# Nanobody variants against a DUF4136 domain-containing protein

Target, a DUF4136 domain-containing protein from Alphaproteobacteria: MMRQGFKILLLLSALTVAACAKTFEADVARFHRLEQPAGKSITIMPIDPEKKGSLEFEQYASLVRAQLIDAGYRPTEDNADIRVELDWLVSDGREKIFSRPGYYGGYPYYGGSFYHPYGFRSGFGHGFGGHGFGGYGYGYGGYGGSDVYSVTVYSVRLTLAMLNPQDEVLFEGRADTTLSNTNLPEAMPYLVQAMFSEFPGESGKSQRVELELPKGEDIGY

Starting nanobody, numbered sequentially: AVQLQASGGGFVQPGGSLRLSCAASGFTIDISVMGWFRQAPGKEREFVSYIQPLADRTYYEDSVKGRFTISRDNSKNTVYLQMNSLRAEDTATYYCAAGEPLSNLRRPENAAYWGQGTQVTVSS

Computed backbone of the complex, before any changes:
């Protein structure tokens, strides 16, 4: 009796929270053999030498540095115990095609090609898992047939490596997300936060990390 | 059964280019360290290049830096070695290799699997 009433009330509360809150989602994979940080020194540098000294790199490096400090590492500008390499990639935009009213559509999960310059991935996912979004058709409300429409999406990847002075990899990680725009500076704090979720994590385990966004924040998600 | 099939070798003049391919079967390369080694007659097998699976970190022997490029295509389960500005000293049998995550493939003893070689001959 109480459990069913509690479940109904909990479902209603969850629905109202879900309607008011957004989550940032990223897929994180890590391999590592890190020991305890023990105050080991770190320095952060780009993989791409053209990013060295750029304001964008320094902004993203500062986010990573804060996470590493919180994890127990000590930043230095001299010979560090660990060299941290940071890079990111944004795919070319690709169209994600949807159908509307009279069917279930889903937001397909993308494994985009981050290693190729081609932006369009034909991940045309007409899934039946979607819900009838939009009480209107494009421009004029729902005429009774199916409409096909597209949204441009971008795959974003953050990569992180930690190396000893002998150039041996102690940690490598990848965090992937999909954005509806290229507002990277607004999304990067969450992508970095996802990379460091329960850091360093279990080696070889992939996970979907979900982070709650502040109400009203638009990071293209 | 794990197999690494190397191909793309051949005869080329100095300054020419070749692209080697290594197709993997029995495992996926998207979580593997992949690399290339070479062996000239009468010499020890030497490191050429390797690539990490997650962070896109690549490593090269000094003599090939700027001329050779390692890459992978996970959708084809294949690793490549693009060889440009080839020299007579690049003549060797080229072997692809696979290692576990975090392996340092500068050292051939860290390879878990080896492909059969493909011959590259650079001569005028």
């Amino acid at each position: 009796m109480m459990r069913q009433g509690f479940k109904i009330l909990l479902l209603l509360s969850a629905l109202t929270v879900a309607a008011c809150a957004k989550t940032f989602e990223a897929d994180v994979a890590r391999f590592h053999r890190l020991e305890q940080p023990a105050g080991k020194s770190i320095t952060i540098m780009p993989i791409d030498p053209e990013k060295k000294g750029s304001l964008e790199f320094e902004q993203y490096a500062s986010l990573v540095r804060a996470q590493l400090i919180d994890a127990g590492y000590r930043p230095t500008e001299d010979n560090a115990d660990i060299r941290v390499e940071l890079d990111w990639l944004v795919s070319d935009g690709r169209e994600k095609i949807f159908s509307r009213p009279g069917y279930y559509g889903g937001y397909p999960y993308y494994g985009g090609s981050f290693y190729h310059p081609y932006g369009f991935r034909s991940g045309f996912g007409h899934g039946f898992g979607g819900h009838g979004f939009g009480g209107y058709g494009y421009g004029y409300g729902g005429y009774g047939g199916s409409d096909v429409y597209s949204v441009t999406v971008y795959s974003v990847r953050l990569t992180l490596a930690m190396l000893n002075p002998q150039d041996e990899v102690l940690f490598e990680g990848r965090a992937d997300t999909t954005l509806s725009n290229t507002n990277l500076p607004e999304a990067m704090p969450y992508l970095v936060q996802a990379m460091f979720s329960e850091f360093p994590g279990e080696s070889g385990k992939s996970q979907r990390v979900e982070l709650e966004l502040p109400k009203g924040e638009d990071i293209g998600y | 059964a794990v197999q690494l099939q190397a191909s793309g070798g051949g005869f080329v003049q100095p300054g020419g280019s070749l692209r080697l391919s290594c197709a993997a079967s029995g495992f996926t390369i998207d979580i593997s360290v992949m690399g290339w080694f070479r062996q000239a007659p009468g010499k020890e097998r030497e490191f050429v290049s390797y690539i990490q699976p997650l962070a896109d970190r690549t490593y090269y022997e000094d003599s090939v830096k700027g001329r050779f490029t390692i890459s992978r295509d996970n959708s084809k389960n294949t690793v490549y070695l693009q060889m440009n500005s080839l020299r007579a000293e690049d003549t060797a049998t080229y072997y692809c290799a696979a290692g576990e995550p975090l392996s340092n493939l500068r050292r051939p003893e860290n390879a878990a699997y080896w492909g059969q070689g493909t011959q590259v001959t650079v001569s005028s």

All structures and binding effects were computed rather than measured, and may be mistaken.

## 1. Alanine 55 to aspartate

The alanine 55 to aspartate design versus the starting nanobody, the first incumbent: predicted binding was far weaker. In the binder's CDR2, Ala55 had made a backbone hydrogen bond to target Glu172. The mutant could not be placed reliably, but a carboxylate beside that glutamate plausibly brought charge repulsion.

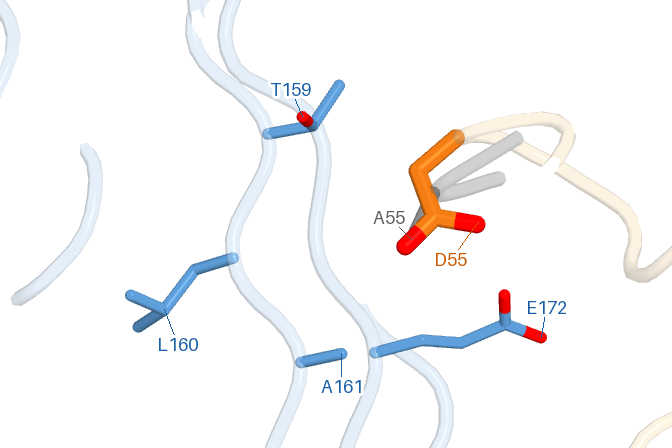
Alanine 55 (gray) to aspartate (orange), overlaid on the earlier pose, with target Thr159, Leu160, Ala161 and Glu172 in blue. Each close-up shows one of several predicted models, with close polar atoms joined by dashes; some don't hold up in repeat predictions, and the text doesn't count them.

## 2. Leucine 54 to phenylalanine

For the leucine 54 to phenylalanine design, binding was expected to be weaker than the incumbent's. Leu54 of CDR2 had nestled against target Ala29, Arg30, Phe31, Glu172 and Arg174, with a backbone hydrogen bond to Glu172. No dependable pose emerged with phenylalanine. Both side chains are hydrophobic, so the ring's size or shape was the likelier problem.

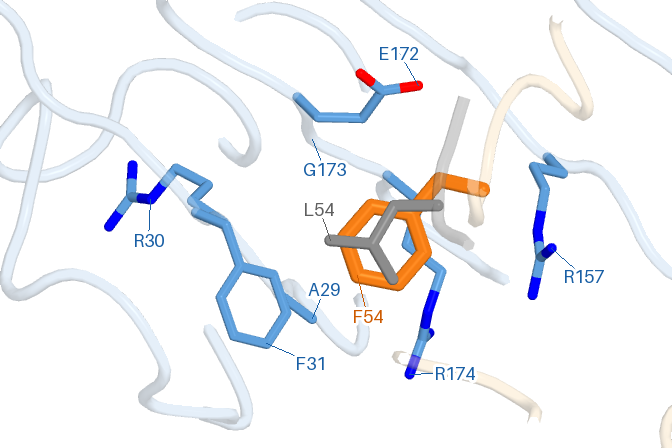
Leucine 54 to phenylalanine, with target residues including Ala29, Phe31, Glu172 and Arg174.

## 3. Isoleucine 31 to threonine

When isoleucine 31 to threonine was introduced, the modelled complex was tighter than the incumbent's. This CDR1 residue rested against target Phe31 both before and after, so the contacts did not explain the gain. A smaller, more polar side chain may have suited a partly exposed position. The Thr31 design became the incumbent.

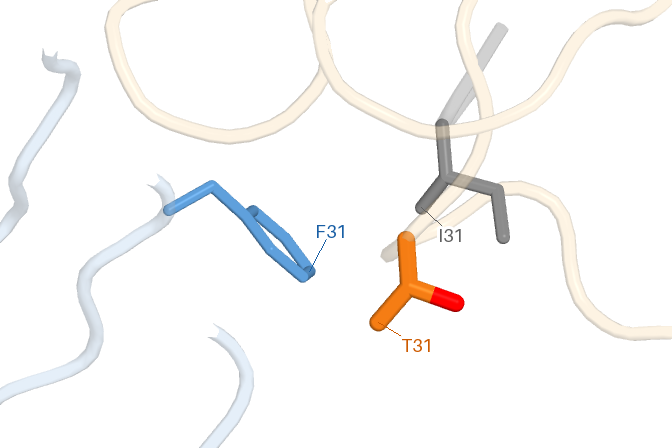
Binder isoleucine 31 to threonine, beside target Phe31.

## 4. Leucine 54 to arginine

Against the target, the leucine 54 to arginine design was predicted to perform far worse than the incumbent. Binder Leu54 had lain across the target strands carrying Phe31 and Glu172, whereas the mutant had no well-defined placement. A long, charged side chain probably fitted poorly in a packing site bordered by target Arg30 and Arg174.

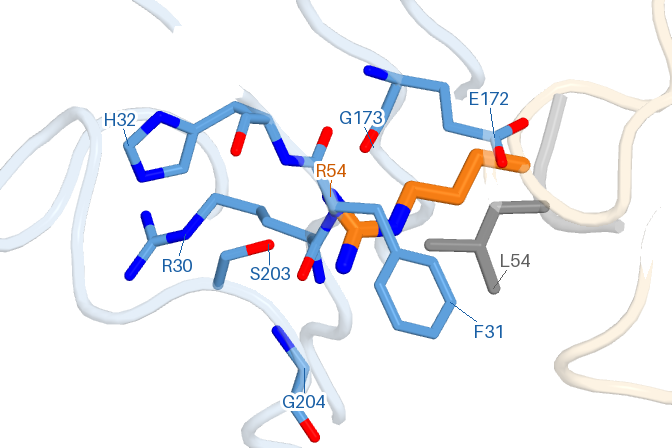
Leucine 54 to arginine, overlaid on the earlier pose, with target Arg30, Phe31, His32 and Glu172.

## 5. Leucine 102 to aspartate and arginine 107 to histidine

Leucine 102 to aspartate plus arginine 107 to histidine, versus the incumbent: computed binding was far weaker. In CDR3, Leu102 had contacted target Phe31, His32, Arg33 and Val169, while Arg107 of the binder had no consistent partner. The mutant's pose was uncertain. The cost of burying a charge in leucine's place seemed the likelier cause, although neither mutation was tested alone.

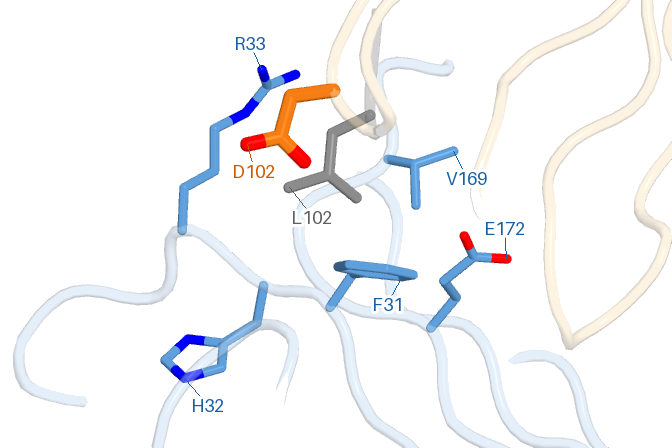
Leucine 102 to aspartate, overlaid on the earlier pose, with target Phe31, His32, Arg33 and Val169.

## 6. Leucine 54 to valine

For the leucine 54 to valine design, expected binding was far weaker than the incumbent's. No reliable pose showed what became of leucine's contacts around target Phe31 and Glu172. Valine is shorter and branches nearer the backbone, so it may have failed to span the strands. Together with phenylalanine, it suggested that hydrophobicity alone was insufficient here.

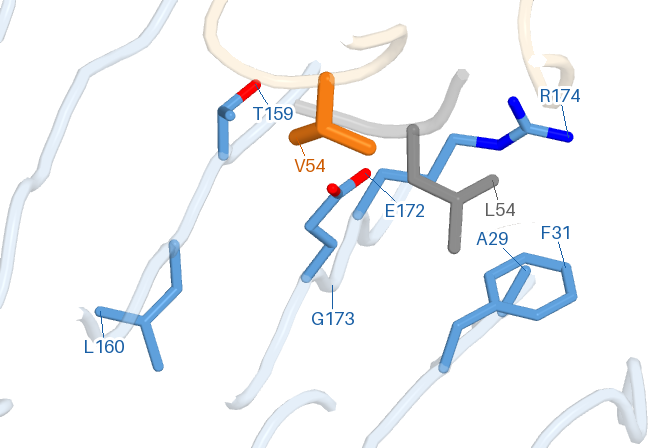
Leucine 54 to valine, with target residues including Ala29, Phe31, Glu172 and Arg174.

## 7. Proline 53 to valine

With proline 53 to valine introduced, the predicted complex was far weaker than the incumbent's. Pro53 of CDR2 had leaned on target Glu172, and the mutant's position was unresolved. Valine kept the nonpolar character but lacked proline's backbone restraint, which may have held the neighbouring binder residues Leu54 and Ala55 in place.

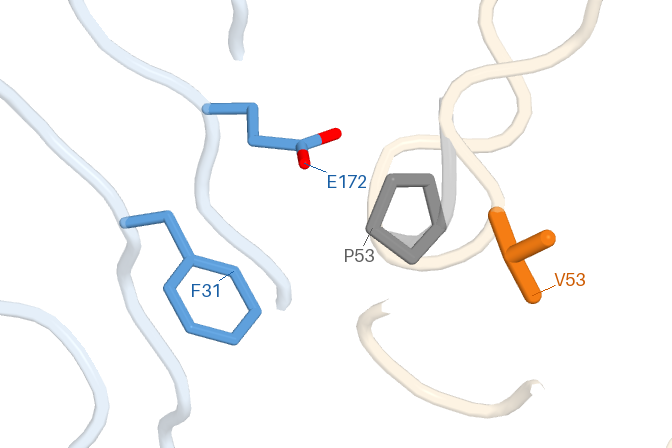
Proline 53 to valine, overlaid on the earlier pose, with target Phe31 and Glu172.

## 8. Leucine 54 to tyrosine and arginine 57 to tryptophan

The design combining leucine 54 to tyrosine with arginine 57 to tryptophan performed far worse than the incumbent in the predictions. In CDR2, Leu54 had covered the target strands, and Arg57 had formed a salt bridge with target Glu85, despite the like charge of target Arg83 nearby. No trustworthy pose remained. Crowding from the rings, loss of the bridge, or both could have been responsible.

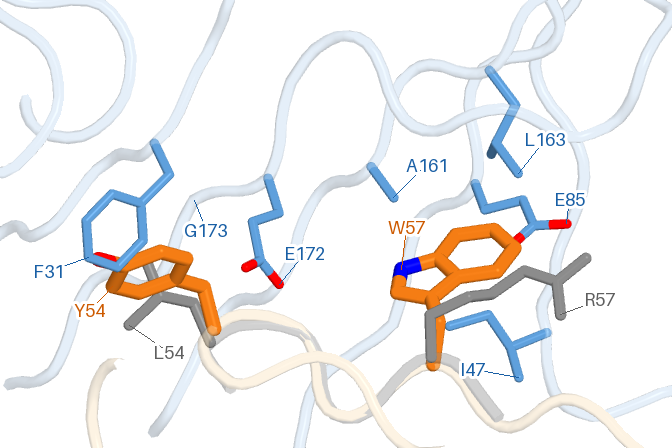
Leucine 54 to tyrosine and arginine 57 to tryptophan, overlaid on the earlier pose, with target Phe31, Ile47, Glu85 and Glu172.

## 9. Proline 53 to asparagine

The proline 53 to asparagine design versus the incumbent: modelled binding was far weaker. Binder Pro53 had touched target Phe31 and Glu172, but the mutant yielded no clear arrangement. With polar and nonpolar replacements both losing heavily, the proline ring itself appeared to matter.

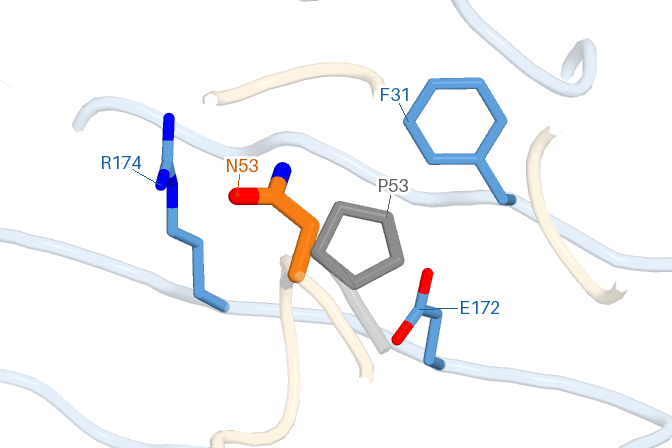
Proline 53 to asparagine, with target Phe31, Glu172 and Arg174.

## 10. Arginine 57 to tyrosine and leucine 102 to methionine

For arginine 57 to tyrosine together with leucine 102 to methionine, binding was expected to be far weaker than the incumbent's. Tyrosine could not reproduce the salt bridge from binder Arg57 to target Glu85. Flexible methionine may also have fitted less snugly than leucine against target Phe31, His32, Arg33 and Val169. The pose was uncertain, and the two effects could not be separated.

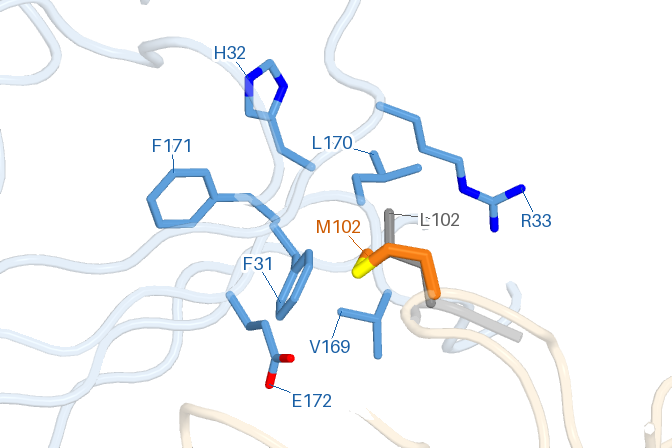
Leucine 102 to methionine, with target residues including Phe31, His32, Arg33 and Val169.

## 11. Asparagine 104 to arginine

When asparagine 104 to arginine was introduced, the computed complex was far weaker than the incumbent's. Asn104 of CDR3 had only grazed target Glu168, and the mutant had no credible placement despite that nearby negative charge. So faint a contact did not explain so large a loss, though a change in loop shape was possible.

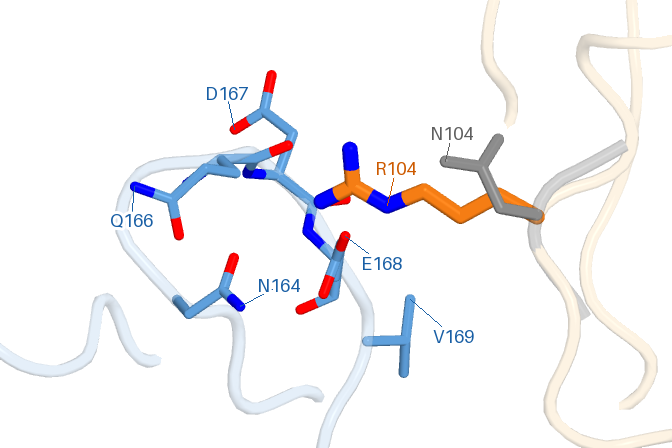
Asparagine 104 to arginine, overlaid on the earlier pose, with target Asp167, Glu168 and Val169.

## 12. Tyrosine 59 to tryptophan

Against the target, the tyrosine 59 to tryptophan design was predicted to perform better than the incumbent. Tyr59 of CDR2 had hydrogen-bonded to the backbone of target Asp167. Tryptophan instead lay against target Val169, and binder Gln52 gained contact with target Glu172. Nonpolar contact from the broader ring apparently outweighed the lost bond. This design, carrying Thr31 and Trp59, became the incumbent.

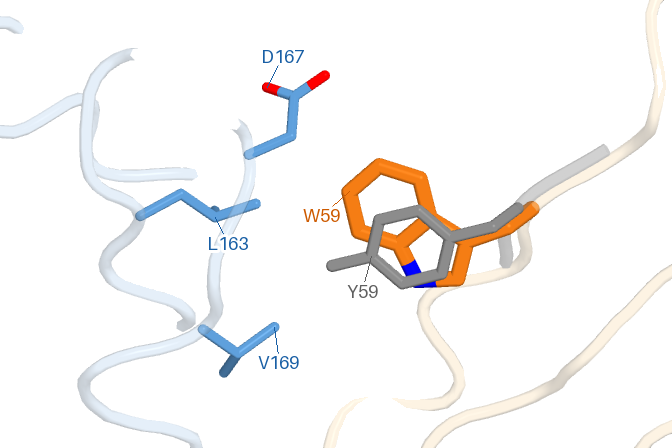
Tyrosine 59 to tryptophan, with target Leu163, Asp167 and Val169.

## 13. Glutamine 52 to phenylalanine and leucine 102 to tryptophan

Glutamine 52 to phenylalanine plus leucine 102 to tryptophan, versus the incumbent: predicted binding was far weaker. Gln52 of CDR2 had met target Glu172, while Leu102 of CDR3 had sat against target Phe31, His32, Arg33 and Val169. The mutant could not be positioned with confidence. Either ring, or the pair together, may have been too bulky.

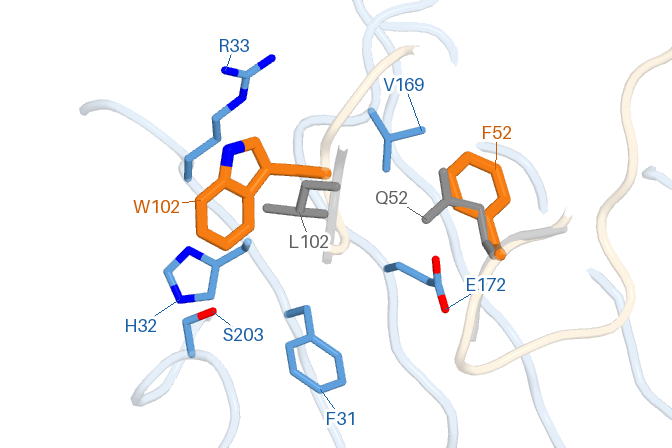
Glutamine 52 to phenylalanine and leucine 102 to tryptophan, with target Phe31, His32, Arg33, Val169 and Glu172.

## 14. Proline 101 to serine

For the proline 101 to serine design, expected binding was weaker than the incumbent's. Both residues at this CDR3 position touched target Phe31, so the contacts alone left the loss unexplained. Serine may have loosened the loop or offered the aromatic ring less nonpolar surface.

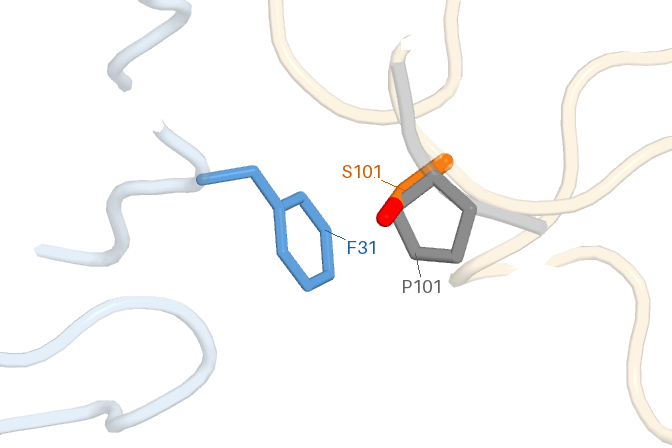
Proline 101 to serine, beside target Phe31.

## 15. Glutamine 52 to leucine and glycine 99 to alanine

When glutamine 52 to leucine and glycine 99 to alanine were introduced, the modelled complex was far tighter than the incumbent's. Binder Leu52 kept glutamine's contact with target Glu172 and also reached target Val169, while binder Trp59 gained a hydrogen bond to target Asp167. Position 99 in CDR3 had no persistent target contact before or after. Leucine may have extended the hydrophobic packing and alanine may have stiffened the loop, but neither could be credited alone. Both were carried forward.

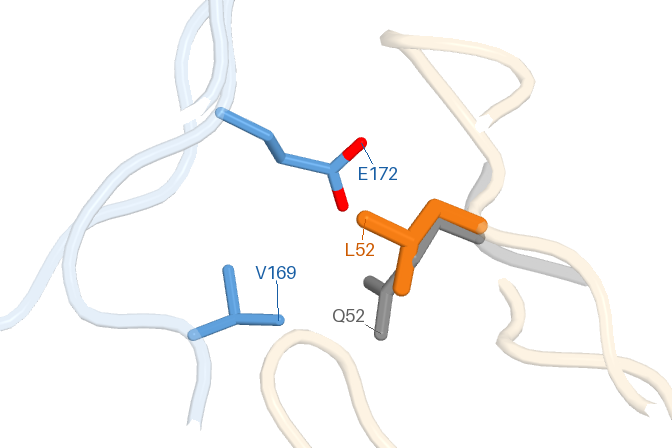
Glutamine 52 to leucine, with target Val169 and Glu172.

## The resulting design and the target's preferences

Design 15 was the best overall, with predicted binding far stronger than the starting nanobody's. It carried isoleucine 31 to threonine, glutamine 52 to leucine, tyrosine 59 to tryptophan and glycine 99 to alanine.

Final sequence: AVQLQASGGGFVQPGGSLRLSCAASGFTIDTSVMGWFRQAPGKEREFVSYILPLADRTWYEDSVKGRFTISRDNSKNTVYLQMNSLRAEDTATYYCAAAEPLSNLRRPENAAYWGQGTQVTVSS

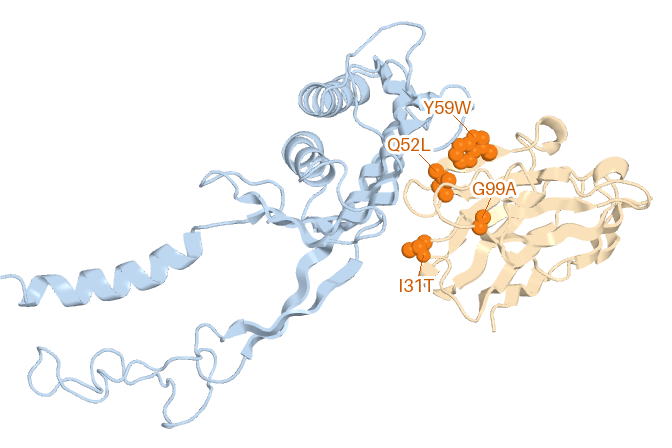
The whole final complex, with the target pale blue, the binder pale orange and the side chains that differ from the start as orange spheres.

The predictions favored a closely fitted, largely nonpolar surface over target Phe31, Val169 and Glu172. At its centre, the binder's CDR2 did best with rigid Pro53, medium-sized Leu54 and small Ala55, which in the final model made backbone hydrogen bonds to target Glu172 or Arg174. Pro101 and Leu102 of CDR3 also covered target Phe31, as did binder position 31, where threonine was preferred to isoleucine.

Around target Val169, the predictions favored tryptophan at binder position 59 and leucine at 52, the latter tested only alongside Ala99. Salt bridges completed the modelled interface, pairing binder Asp56, Arg57 and Arg106 with target Arg157, Glu85 and Asp167, respectively, although their individual worth was not isolated.

The predictions argued against resizing or charging binder Leu54, replacing Pro53 or Pro101, and placing aspartate at 55 or arginine at 104. Replacements of binder Arg57 and Leu102 also fared badly, though always within paired mutations. Overall, they favored preserving the prolines and leucines of the core while adding hydrophobic contact beside it.